# Substitutions in a helical minibinder against a GntR-type protein

The target is an HTH gntR-type domain-containing protein, from a family of bacterial transcription regulators. Its binding site is a largely helical surface of nonpolar and charged side chains, bordered by loops.

Target sequence: MPQITNTVVAVQVARVLEDEIISQGWSAGHFVGRRQELMARFGVAPATLSEAIQLLRARGIVEAKPGPGGGIFVATRSPFTHLSDQLLQLREGKATVENCLSILDALDGSVLHDAVENASDEDIAEIAACAESVRAAWGTAEGPTAIWALHARIAQVSPNELLRSLYTNLVDYIIAARLEGVTAPSTPERLRTHLDFAEAVARRDHKLANSAISRHRRETVAAKPS

Starting binder: GLTEEEELDLYDEEMDKMYEKQEKMYEELADTLENAVEEYEEEAEESEDEEKEYYEEVVFLLRILIRLARKQIRFIRRIRRIRRILRRRRRRR

A model of the two together, with the target as the first chain:
Amino acid sequence: MPQITNTVVAVQVARVLEDEIISQGWSAGHFVGRRQELMARFGVAPATLSEAIQLLRARGIVEAKPGPGGGIFVATRSPFTHLSDQLLQLREGKATVENCLSILDALDGSVLHDAVENASDEDIAEIAACAESVRAAWGTAEGPTAIWALHARIAQVSPNELLRSLYTNLVDYIIAARLEGVTAPSTPERLRTHLDFAEAVARRDHKLANSAISRHRRETVAAKPS
Amino acid sequence: GLTEEEELDLYDEEMDKMYEKQEKMYEELADTLENAVEEYEEEAEESEDEEKEYYEEVVFLLRILIRLARKQIRFIRRIRRIRRILRRRRRRR
């Protein structure tokens, strides 16, 4: 079969399914159909349906669930969930939190500078409130959650929707994993570093942001087990 | 109101705008990740031993994300090309 012909049919199938989801008002989690049912309905080969489903999955419109109760559903999660899952499975499971922490640390520069540039007065106030929660919880069991809430709130300012989604997915994973294997000590210097994230945003100070990012990265490297 | 053909054309235009926006978003993410790679490569060159290995490992992870983002860009560009072909081939009866 010509490759172009299969792709054309796959696009048409994806359009029909997308139109149904929109026009019928189907919400997240709605069952669209089983693969065999959809193949029969559209009269297409398995490869053609698979391409159509990939088109819809790439746009975050549907999800595929394997197994006897599975099939195609209207998506309930960000399209970046699959990228995060693939990244997190590249190493053994015990290294997964370290991978998340390393990627978040590398992205902190971008999200913090975006916040310095783009934060509204409301963003600044909410980030300052997060920083106060970090100070109040410093050295307690609630400290890590407060720290990640601060990072997540800063990242929410970025105009880059995919960066926000990636950052948030990784933070959610770290929170769910409870951080039992990889944490930095609660020193006064680390507290100051996190408060400086919020202050850099409040003052729109890229130099303070750079200083805070550098200190944060050094603190991360120093805390990493060999 | 709109004819069926006009409704399909409007839908195709809105879908084109969506794919263009998605392509731009993935390009911006890839650029962001590449900037982070450059930062960490500079840190690696100025570091030795275990610190150098750490920075190089992060670069490896960042490049995996870049590859995934660029795969999505190519996929979206393929969809946009196919949609242009389909519109050119559409005929009235």

The binder has 93 residues and two helices, with positions from 50 onward in the second. All structures and binding outcomes here are computational predictions, and none has been measured experimentally.

Each trial is compared with the reference, the best design so far, which is initially the starting binder. Residues belong to the binder unless marked as the target's.

## Trial 1: L61E, Q72E, R90Y

These substitutions are expected to make little difference and are not kept. E61 gives up leucine's packing on target I103 for a salt bridge to target R91, while E72 pairs with target R77. The binder shifts, and L62, I64 and L65 lose nonpolar contacts, which may cancel the gains.

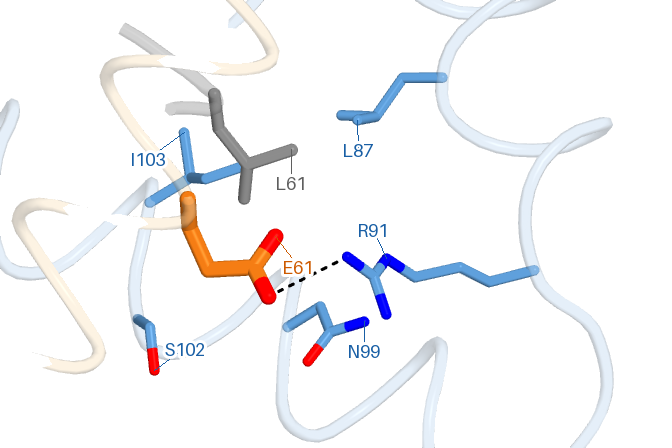
L61E near target R91, N99 and I103, with the old side chain gray, the new one orange and target residues blue. Only one of the repeated predictions is pictured each time, with dashes for its possible hydrogen bonds; only those that persist from model to model count as bonds in the text.

## Trial 2: Q22K, L68M, F75L

No real change is expected, so the reference stands. M68 covers target L83 and Q86 as leucine did, suggesting that either flexible nonpolar chain fits. Positions 22 and 75 have little contact before or after.

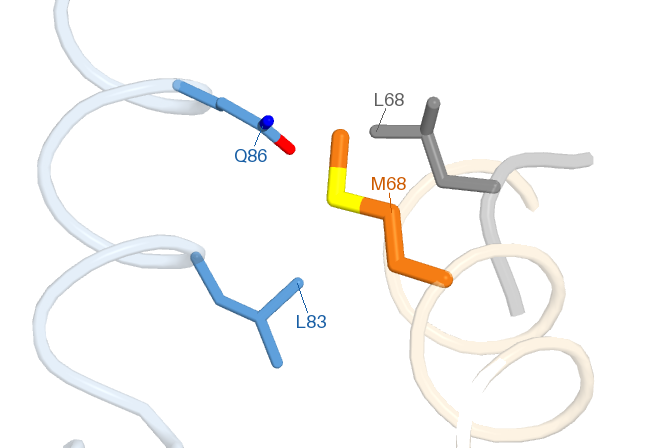
L68M beside target L83 and Q86.

## Trial 3: Y11K, L29M, Y40V, E51V

This set is expected to hurt and is dropped. Y40 hydrogen-bonds to target D105 and R217, which valine's short, nonpolar side chain cannot do. That is a plausible cause, although K11 also loses a hydrogen bond to target E18. M29 and V51 keep their predecessors' partners.

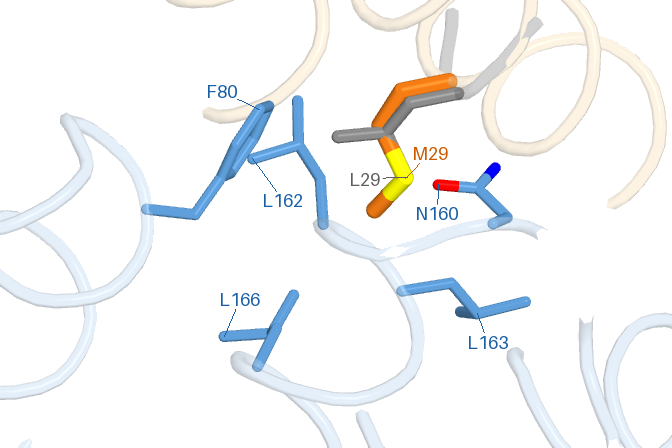
L29M among target F80, L162 and L163.

## Trial 4: M25D, T32I, V58T, L61E

Together these are expected to help, and the design becomes the reference. E61 bridges to target R91, this time while still packing on target I103. T58 settles against target S102, a suitably polar neighbor, and Y54 gains a hydrogen bond to target D105.

Less favorably, D25 puts a negative charge near target E161, and I32 only grazes target L163, where threonine packed. L61E also appeared in trial 1 without a net gain, so it cannot take sole credit.

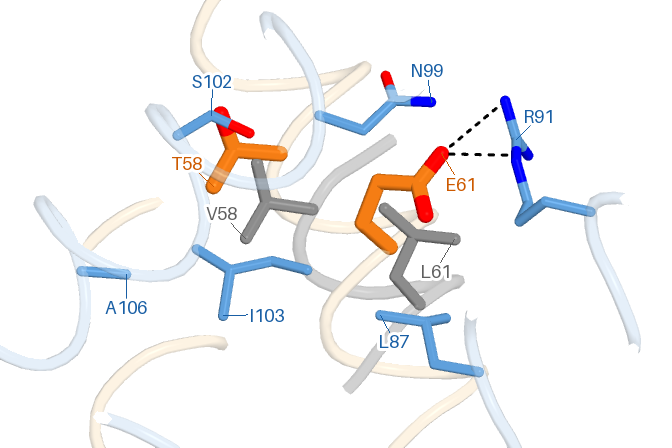
L61E and V58T near target R91, S102 and I103.

## Trial 5: Q22M, F75M, R78Y

The combination is expected to help and is carried forward as the new reference. Where F75 had no stable partner, M75 packs on target P79, whose ring suits a nonpolar chain. In the shifted pose, I79 joins it, Q72 hydrogen-bonds to the backbone of target T81, and the D25 backbone bonds to target N160.

M22 only brushes target L162, and Y78 has no lasting contact. The benefit may therefore come from better seating against the loops.

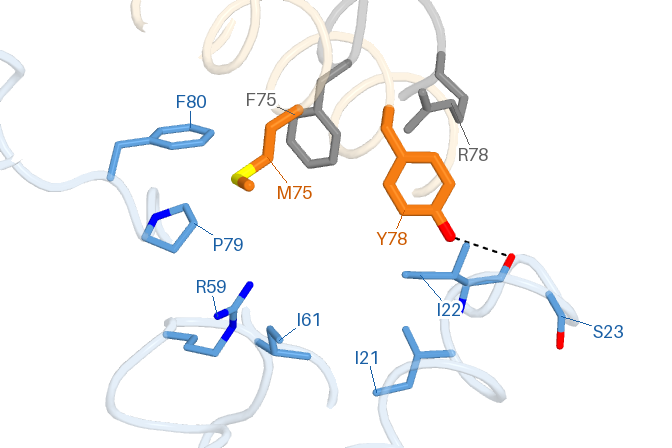
F75M and R78Y, with target R59, P79 and F80.

## Trial 6: Y19F, K21M, E61A, L68F

These changes are expected to hurt and are discarded. Alanine removes the salt bridge to target R91, and bulky F68 leaves target L83 and L87 for target F80. The loop contacts gained in trial 5 by D25, Q72 and I79 vanish. F19's new packing on target R59 apparently cannot compensate.

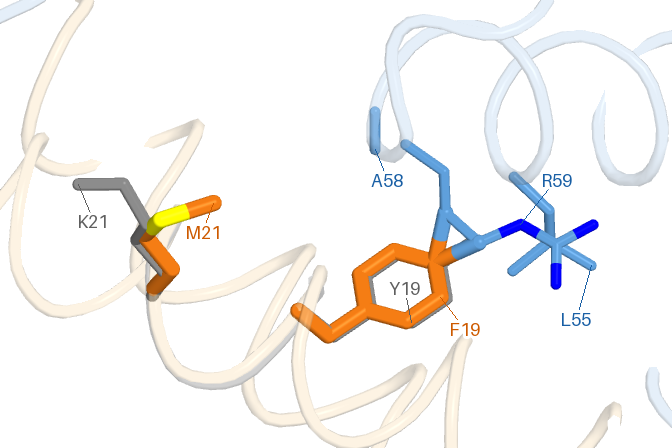
Y19F and K21M, with target L55, A58 and R59.

## Trial 7: D25W, E39K, L65F, Q72R

This set is expected to hurt badly, leaving the reference in place. K39 replaces a salt bridge to target R217 with likely repulsion. F65 loses leucine's contact with target I103, while W25 and R72 lose hydrogen bonds to the loops. Y40 also comes off target A106, so the damage may have several sources.

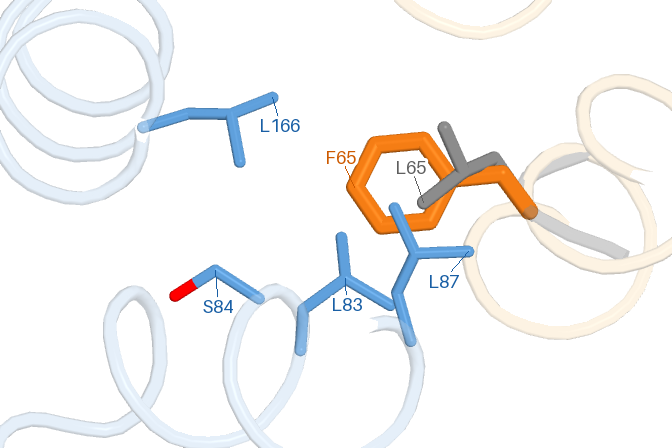
L65F near target L83, L87 and L166.

## Trial 8: K21H, I82Q, I85S

The expected effect is about neutral, and nothing is kept. K21 only skims target P159, the isoleucines have no stable partners, and none of the replacements finds one. These positions seem to contribute little in this pose.

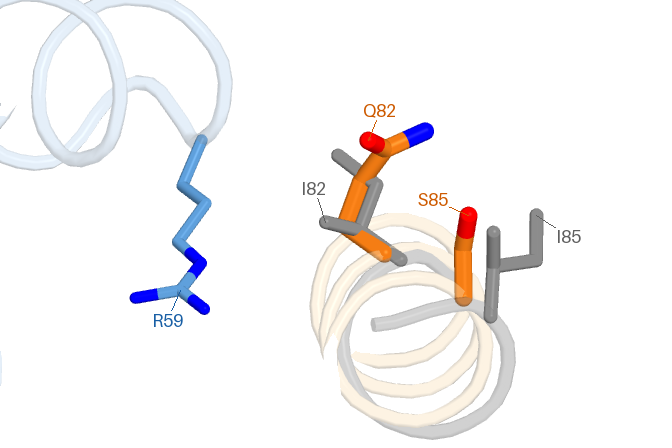
I82Q and I85S, with target R59.

## Trial 9: M18Y, L33F, E39A, L86Q

Binding is expected to stay much the same, so the reference remains. Y18 reaches target I22 and F80, F33 packs on target L83, L107 and L166, and Q86 hydrogen-bonds to target L55 and R59. A39 meanwhile gives up the bridge to target R217. Either these effects offset each other, or each matters little.

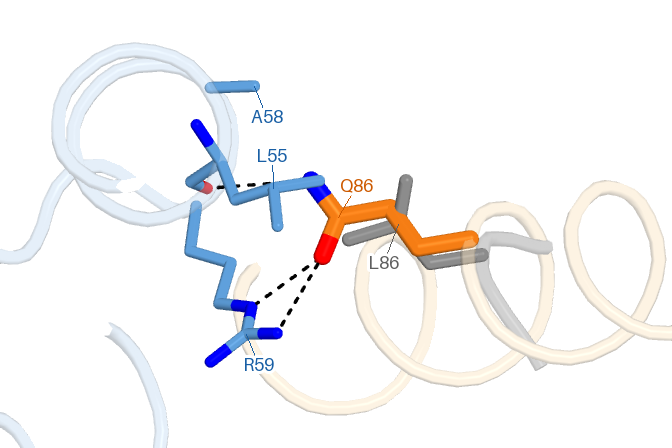
L86Q near target L55, A58 and R59.

## Trial 10: E39M, Y54D, Y78S

These substitutions are expected to hurt considerably and are rejected. D54 gains a salt bridge to target K224 but forfeits tyrosine's packing on target S102 and V221 and its hydrogen bond to target D105. M39 cannot pair with target R217, and Y40 loses its bond there too.

Since trial 9 tolerated an uncharged residue at 39, losing the Y54 ring is the likelier cause, though it is not tested alone.

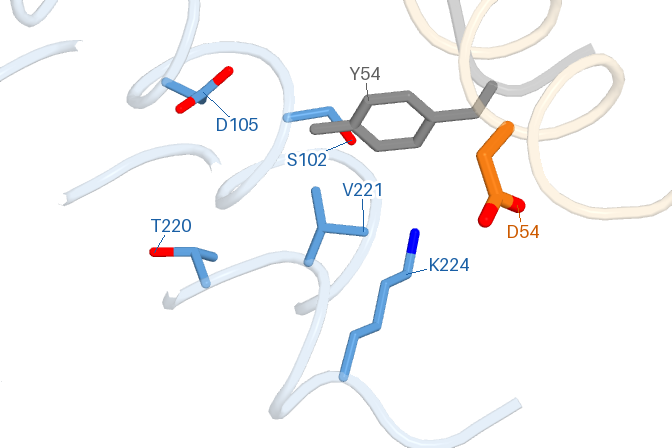
Y54D among target S102, D105, V221 and K224.

## Trial 11: Y11P, Y19M, Y26F, E50Q

The set is expected to hurt and is not retained. F26 still packs on target L162, and Q50 adds a hydrogen bond to target S226. Positions 11 and 19 have no stable contacts either way, but proline can disrupt a helix. That might explain the shift in which Q72 and I79 leave target T81 and P79.

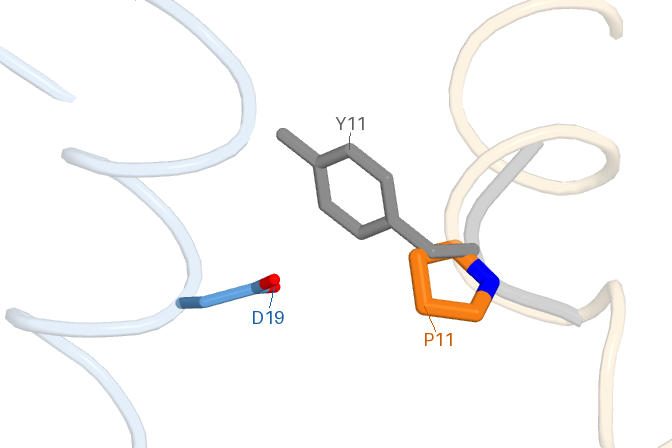
Y11P, with target D19.

## Trial 12: M15I, Y19F, A69I

Little change is expected, and the reference holds. I15 and F19 gain packing on target L55, and I69 reaches target L83 better than alanine did. However, D25, L29 and L65 lose target L162, L163 and L166, respectively, so the packing seems to move without improving.

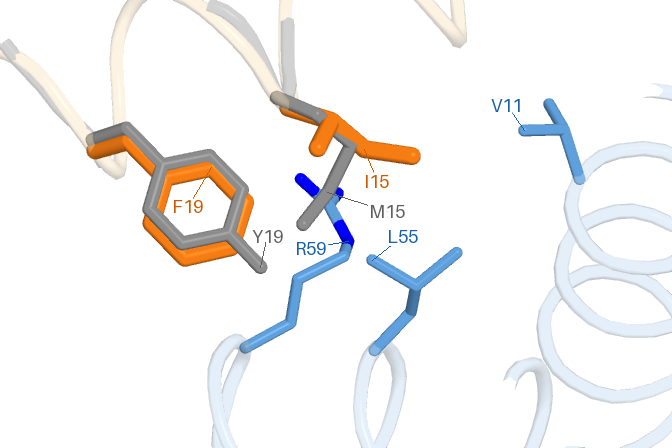
Y19F and M15I near target V11, L55 and R59.

## Trial 13: M22Y, A36F, E50N, I82L

Together these are expected to hurt and are set aside. Each gains a contact: Y22 with target I22, F36 with target A106, G109 and S110, N50 with target S226, and L82 with target R59. Yet Y40 loses hydrogen bonds to target D105 and A106. The F36 ring, one helical turn away, may crowd it.

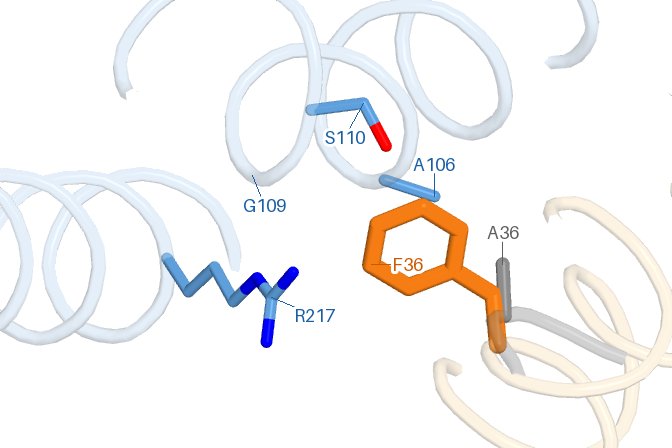
A36F beside target A106, G109 and S110.

## Trial 14: Y11R, E28D, E50D, R67E

This combination is expected to hurt, so it is not adopted. R11 forms a salt bridge with target D19, but the shorter D28 loses glutamate's hydrogen bond to target N160. D50 and E67 have no stable partners. As the binder shifts, L68, Q72 and I79 lose contacts, perhaps outweighing the new bridge.

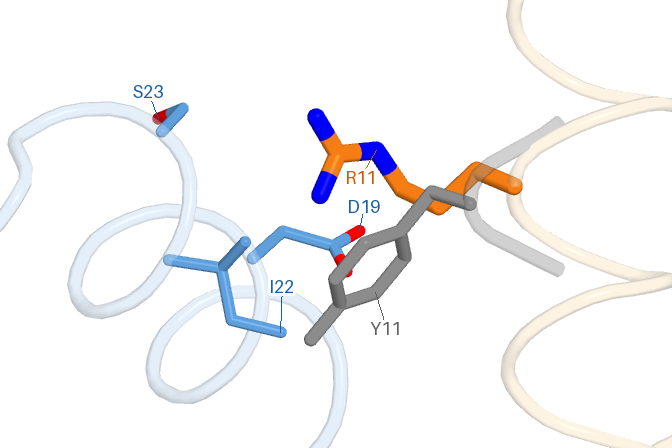
Y11R near target D19, I22 and S23.

## Trial 15: M22K, R70K, M75R

These are expected neither to help nor to hurt and are not kept. R75 trades packing on target P79 for a hydrogen bond to the backbone of target R77. K22 lies against target F80 and L162, while K70 stays out of contact. The loop seems to accept alternative arrangements.

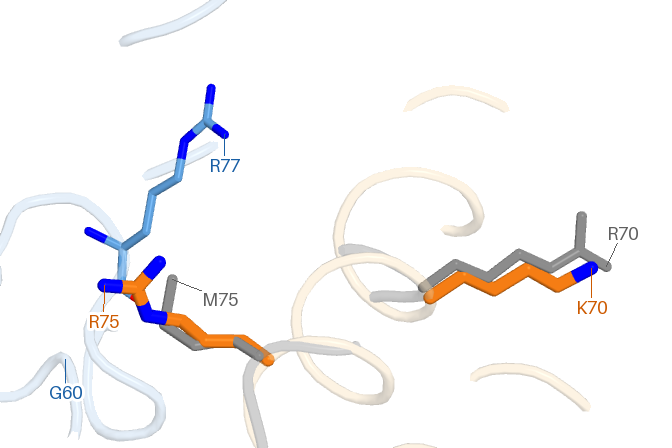
M75R and R70K, with target G60 and R77.

## Trial 16: D25E, Q72E, Y78R

The reference again stays, with about equal binding expected. The longer E25 adds hydrogen bonds to the backbone of target E161 and L162 but remains near a like charge. E72 switches from target T81 to target H82, and R78 bonds to target T7. Packing lost by L29, L65 and I79 may balance these gains.

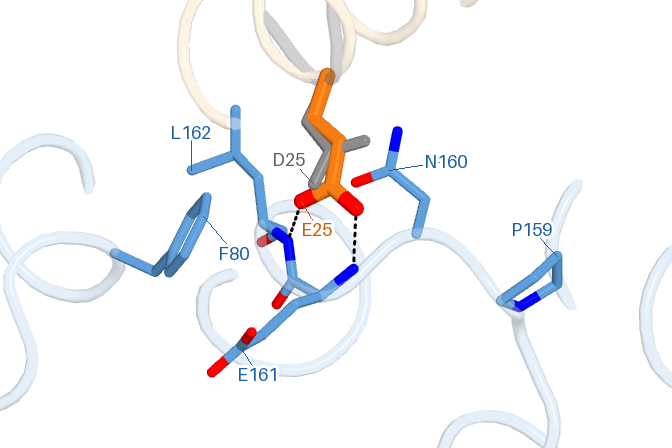
D25E beside target N160, E161 and L162.

## The best design

The best design comes from trial 5 and carries Q22M, M25D, T32I, V58T, L61E, F75M and R78Y. It is predicted to bind better than the starting binder, with a confidently modeled interface.

Final sequence: GLTEEEELDLYDEEMDKMYEKMEKDYEELADILENAVEEYEEEAEESEDEEKEYYEETVFELRILIRLARKQIRMIRYIRRIRRILRRRRRRR

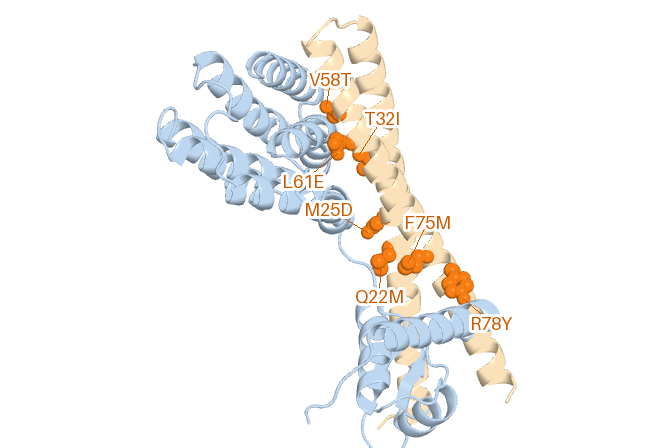
The final complex, with the target pale blue, the binder pale orange and side chains that differ from the start as orange spheres.

## What this target wants from a binder

The predictions favor a nonpolar center, with L29, L62, L65 and L68 covering target L83, L87, I103, A106 and the patch from target L162 to L166. Tyrosines at 40 and 54 combine packing with hydrogen bonds to target D105.

Around this center, they favor glutamate at 61 facing target R91, and glutamates at 39 and 43 facing target R217, although E39 appears replaceable. Polar E28 and Q72 and nonpolar M75 and I79 hold the loops, with some latitude at 72 and 75.

Because substitutions come in groups, the warnings are inferences. The predictions argue against shrinking either tyrosine, a positive charge at 39, proline in the first helix, and large rings at 36, 65 or 68. Extra peripheral contacts bring no predicted gain when central ones are lost.